# Side-chain choices in a minibinder against RsmD

The target was the 16S rRNA (guanine(966)-N(2))-methyltransferase RsmD from a Nitrospinota bacterium, and the binder was a 63-residue miniprotein.

Target sequence: MRIIAGVAKGRRLATLRTLALRPTPARVREALFNILGDRICDAHVADLFAGTGAFGLEALSRGAGRVVFVEVHEPACRVIAKNLRVCGLTERASVWQIDALKALPLLKAAGETFDLIFLDPPYQTPLVEDTLEQLEDGVLLAPEGRVVAEHFFKRTLQDQYGRLSRVRVARSGDVALSFYHAIGR

Starting binder: DDPEIKRFSQEELINALARQIDRTMRRLRAAIDGGDLEGAERQARKLAKVAGMLEKELREARQ

The site had three parts. The binder's N-terminal loop ran along the target strand V95–Q97, near the target's charged E74 and R85. Binder helix 1 covered a nonpolar patch around target P105 and L106, and helix 2 faced the target's acidic E133, E136 and D137.

All structures and outcomes here reflect a computational prediction of the interface rather than an experiment. Each round altered the best design so far, called the parent.

## 1. E4→P

In the binder's loop, E4 formed a salt bridge with target R85 and rested against T90. With proline, predicted affinity was essentially unchanged, and the parent stayed. P4 only grazed target V95, but new packing by binder D2 and P3 may have offset the lost bridge.

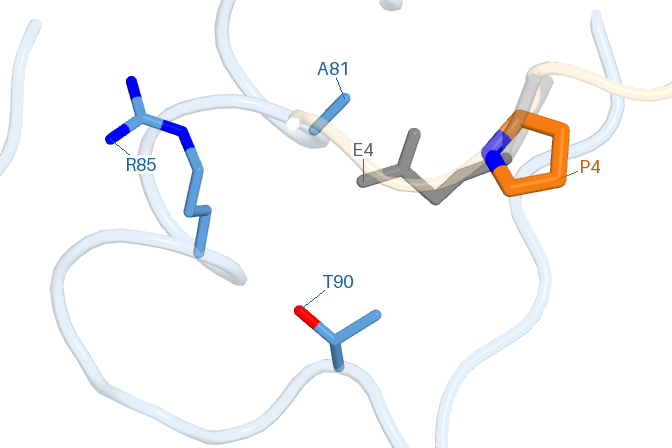
E4→P, with the old side chain in gray, the new one in orange, and target A81, R85 and T90 in blue. Each close-up shows one of several predicted models, with close polar atoms joined by dashes; the description keeps to bonds found in a majority of the models.

## 2. F8→L and E57→M

The binder's loop residue F8 nestled against target W96, I98 and L106, while E57 in helix 2 paired with target K102. Predicted binding was far weaker, and the binder could no longer be placed reliably. Losing the aromatic ring, the salt bridge or both could have been responsible.

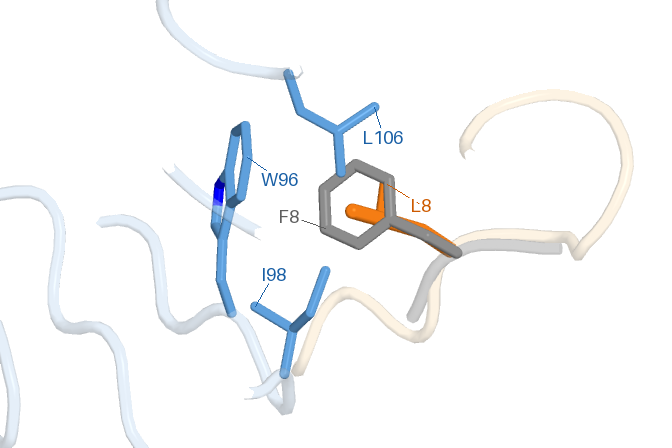
F8→L beside target W96, I98 and L106.

## 3. A16→E

A16, in binder helix 1, lay against target P105 and L106. Predicted affinity decreased sharply. Glutamate kept those neighbors and reached target A109, but binder L13 lost target L106, and binder L17 lost target P105. A larger, charged side chain probably fitted this close, nonpolar contact poorly.

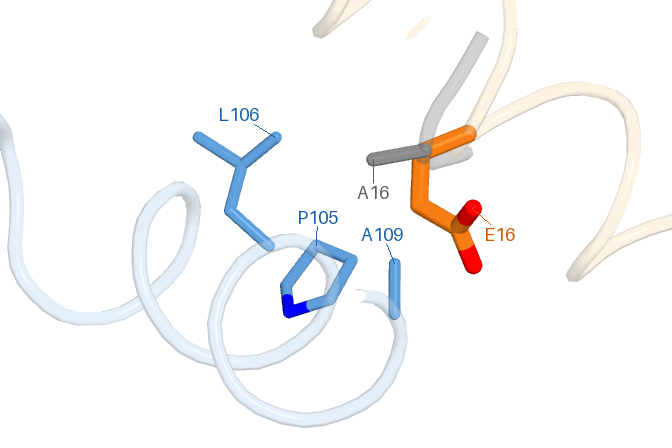
A16→E with target P105, L106 and A109.

## 4. E4→Y and Q20→Y

Binder E4 touched target R85 and T90, and Q20 in helix 1 leaned on target P105. The pair was predicted to weaken binding. Y4 gave up the salt bridge and gained a backbone hydrogen bond to target V95, while Y20 still met P105. These contacts did not reveal which tyrosine was costly.

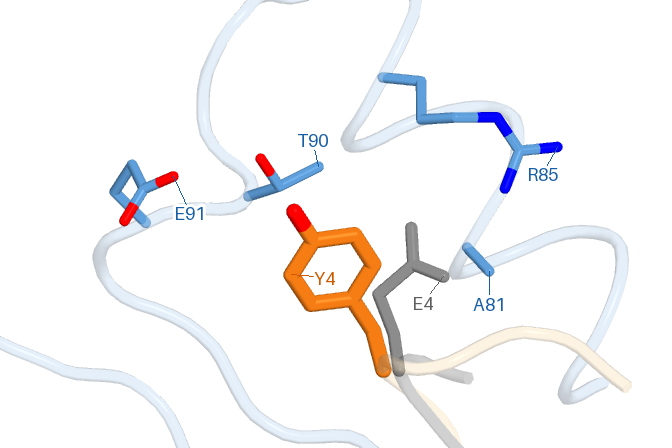
E4→Y near target A81, R85, T90 and E91.

## 5. K6→W

In the binder's loop, K6 made backbone hydrogen bonds with target V95 and Q97 and lay along W96. The variant was inferior by the score. Tryptophan preserved all these interactions, so the contacts left the decline unexplained.

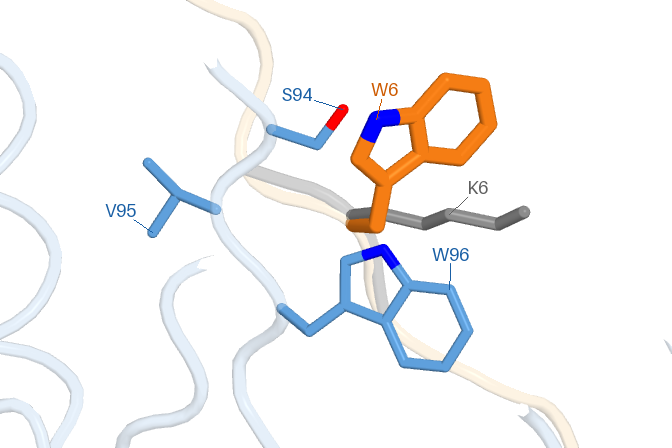
K6→W alongside target S94, V95 and W96.

## 6. E4→D and K49→R

Binder E4 bridged to target R85, and K49 in helix 2 to target E133. Predicted binding held about level, so neither substitution was kept. Both salt bridges survived, although D4 no longer reached target T90. Conserving the charges probably preserved most of the interaction.

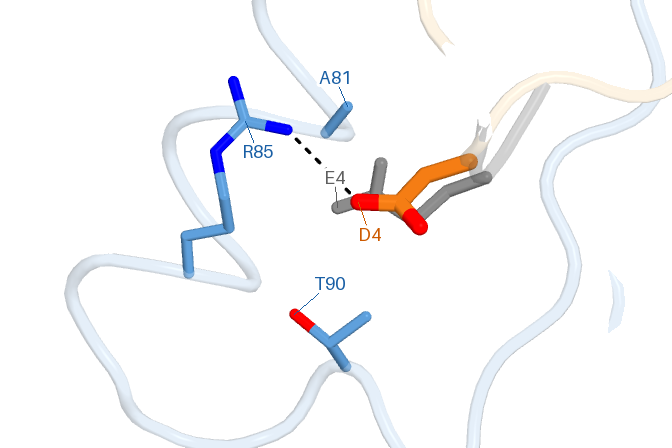
E4→D with target A81, R85 and T90.

## 7. E4→H

This substitution again replaced the binder glutamate that met target R85 and T90. Predicted affinity hardly moved, and the parent remained. Histidine touched T90 without the salt bridge, which suggested, as proline had, that this bridge was dispensable.

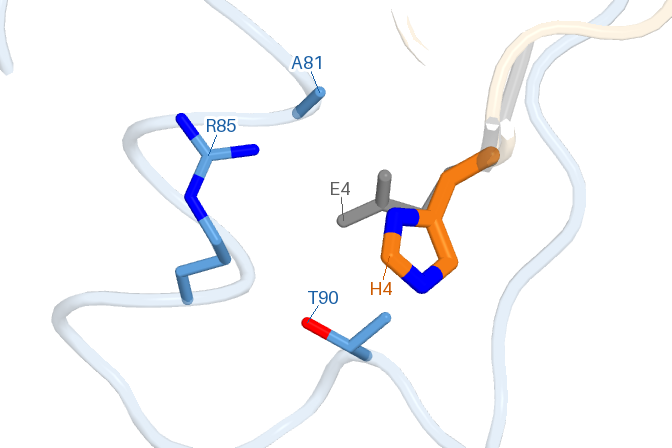
E4→H beside target A81, R85 and T90.

## 8. L13→I

L13, in binder helix 1, contacted target K102 and L106. Isoleucine was predicted to strengthen binding, and this design became the parent. I13 met target I98 and K102, while binder L17 lost its contact with target P105. Branching closer to the backbone may have suited the surface around I98 better.

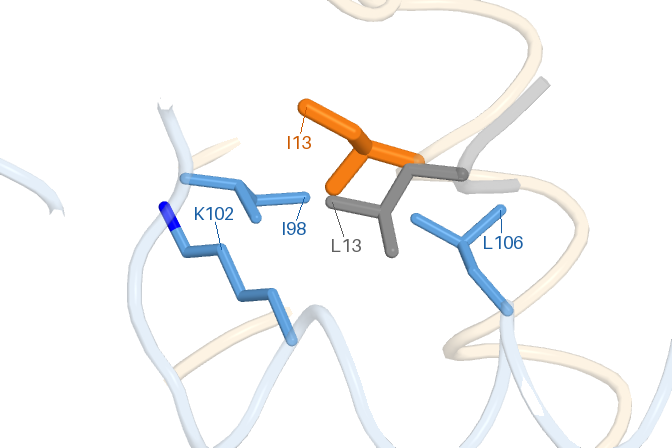
L13→I among target I98, K102 and L106.

## 9. K46→L

In the new parent, K46 of helix 2 formed a hydrogen bond to the backbone of target E133 and a salt bridge with E136. Leucine left predicted binding much the same and was not adopted. It traded those interactions for packing against target Q134, which may have compensated.

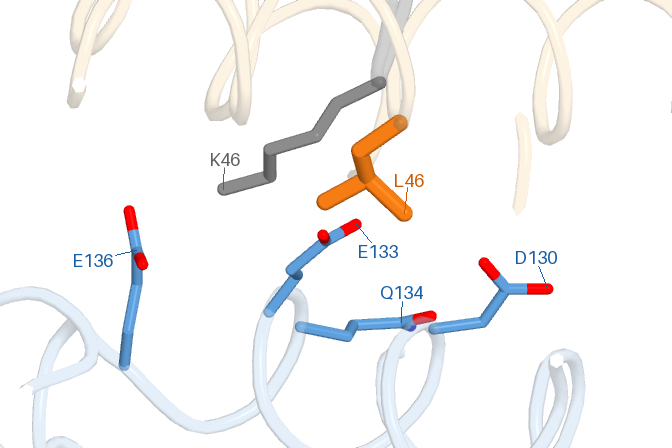
K46→L with target D130, E133, Q134 and E136.

## 10. I5→F and K46→M

The binder's loop residue I5 sat among target C77, R78, A81 and V95, while binder K46 engaged target E133 and E136. Predicted affinity decreased. F5 lost A81 and reached target E74 and Q97, M46 moved to target Q134, and binder D2 lost its bridge to target R85. Since leucine had been tolerated at position 46, the bulky ring was the likelier cause, though it was not tested alone.

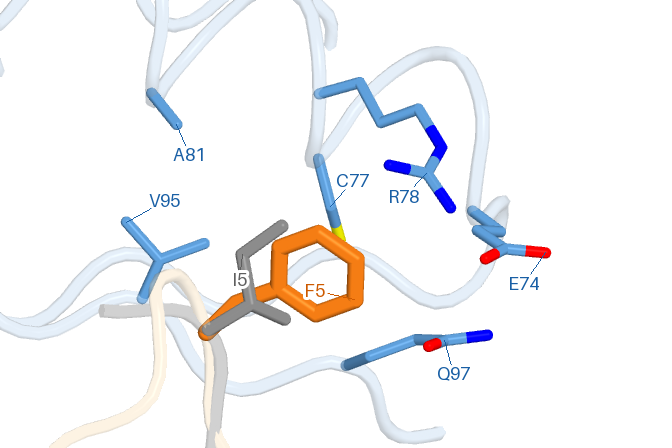
I5→F among target E74, C77, R78, A81, V95 and Q97.

## 11. I5→L and R7→A

Binder I5 lay between the target's C77–A81 helical stretch and V95. Nearby, binder R7 made a salt bridge with target E74 and a hydrogen bond to Q97. Together, the substitutions were predicted to diminish binding greatly. L5 retained only V95, and A7 had no lasting contact. The loop had apparently lost much of its grip, but each substitution's share was unknown.

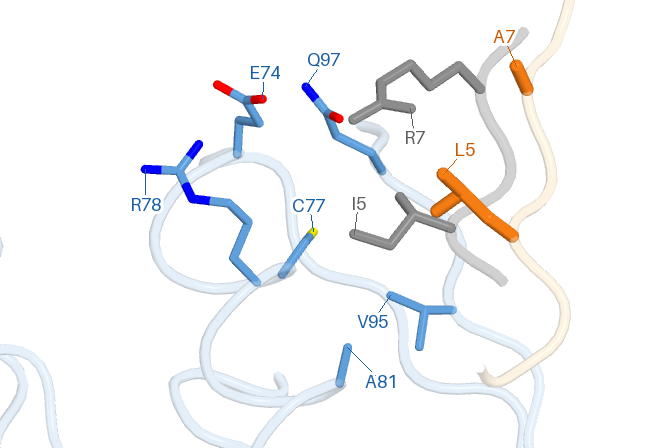
I5→L and R7→A with target E74, C77, R78, A81, V95 and Q97.

## 12. K6→Q and K49→E

Binder K6 paired with the target strand, and binder K49 now bridged to target D130 and E133. Predicted binding was weaker. Q6 maintained the backbone pairing and added a hydrogen bond to target W96. E49 hydrogen-bonded to target Q134 but put negative charge beside D130 and E133. Repulsion was a plausible cause, although a cost from Q6 could not be excluded.

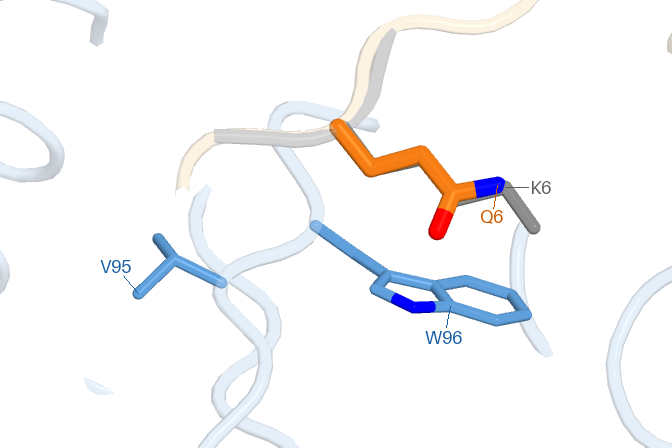
K6→Q next to target V95 and W96.

## 13. R23→Q and K49→R

R23, in binder helix 1, stood near the similarly positive target K108, while binder K49 paired with target D130 and E133. Predicted affinity increased, and both substitutions joined I13 in the parent. Q23 only brushed target K108 and D137, and R49 kept the salt bridges. Relief of repulsion seemed the likelier reason, given the neutral outcome with R49 in round 6, but neither substitution was isolated.

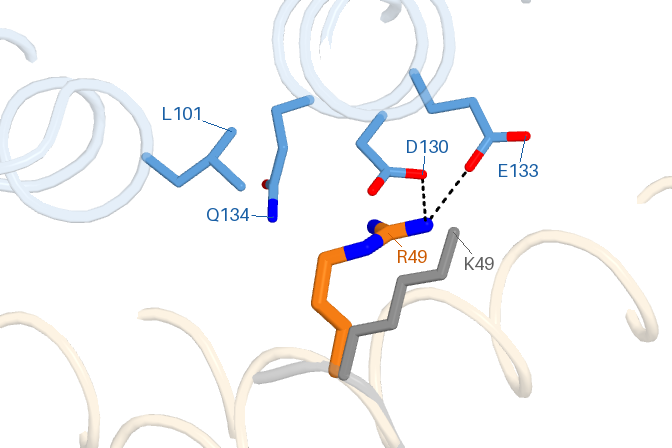
K49→R with target L101, D130, E133 and Q134.

## 14. R19→T

R19, in binder helix 1, had no persistent contact with the target. The variant was comparable by the score, and the parent was retained. Threonine also made no stable contact, consistent with a position outside the interface.

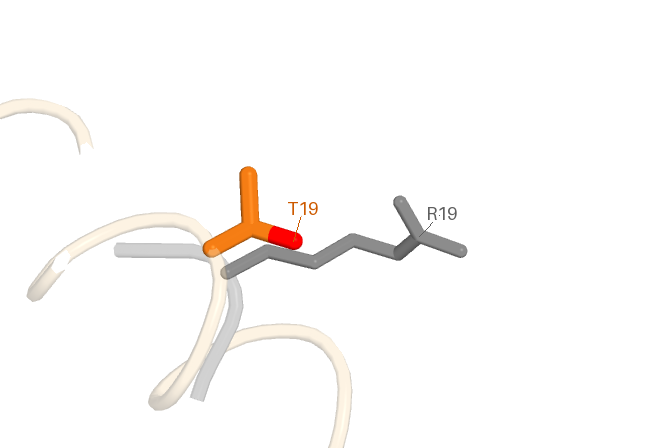
R19→T, with no target residue near enough to be drawn.

## 15. Q20→V

In this parent, binder Q20 rested on target P105 and hydrogen-bonded to Q134. Valine was predicted to weaken binding substantially. It still touched P105 but could not supply the hydrogen bond, and binder R45 and K46 lost their bridges to target E133 and E136. Glutamine's length and polar tip may have helped seat both helices.

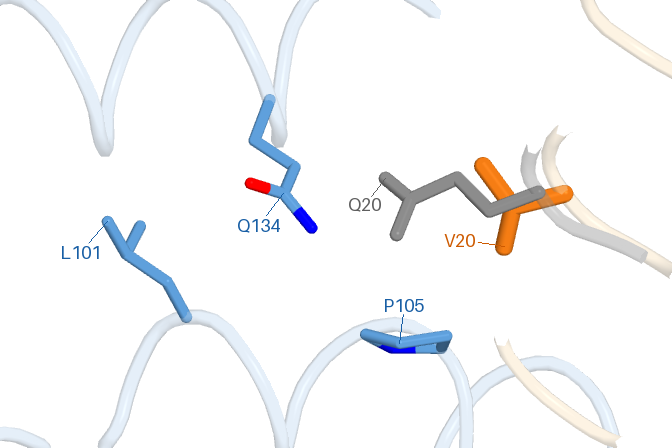
Q20→V near target L101, P105 and Q134.

## The resulting design

The best design came from round 13. It carried L13→I, R23→Q and K49→R, had a confidently modelled interface, and was predicted to bind more strongly than the start.

Final binder: DDPEIKRFSQEEIINALARQIDQTMRRLRAAIDGGDLEGAERQARKLARVAGMLEKELREARQ

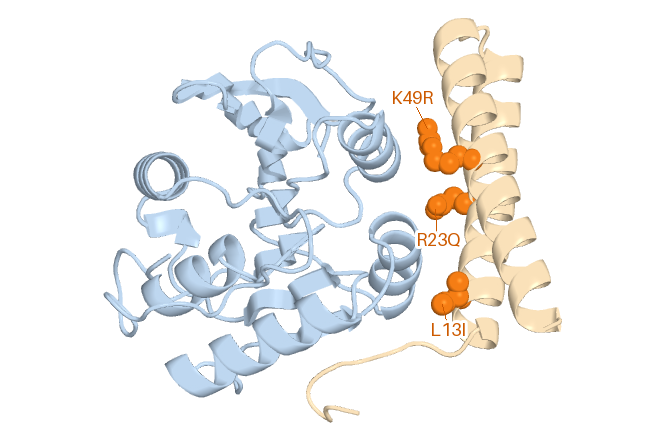
The final complex, with the target in pale blue, the binder in pale orange, and side chains that differ from the start as orange spheres.

## What this target wants from a binder

Along the target strand, the predictions favored a loop paired through the backbone of binder K6. Around it, binder I5 supplied aliphatic packing, R7 a positive charge for target E74, and F8 an aromatic ring for target W96, I98 and L106. Replacing these three fared poorly, though only paired substitutions tested them. Position 4 accepted several side chains, whereas tryptophan at position 6 was disfavored.

On binder helix 1, the predictions favored isoleucine over leucine at 13, small alanine over glutamate at 16, and a glutamine at 20 that could reach target Q134. The preferred design also combined a neutral residue at 23, near target K108, with a positive one at 49 in helix 2, facing target D130 and E133. Binder positions 19 and 46 appeared more forgiving.

Overall, the predictions argued against crowding charge onto the target's P105–L106 patch, removing the polar tip at binder position 20, and probably against placing an acidic side chain opposite the target's acidic helix.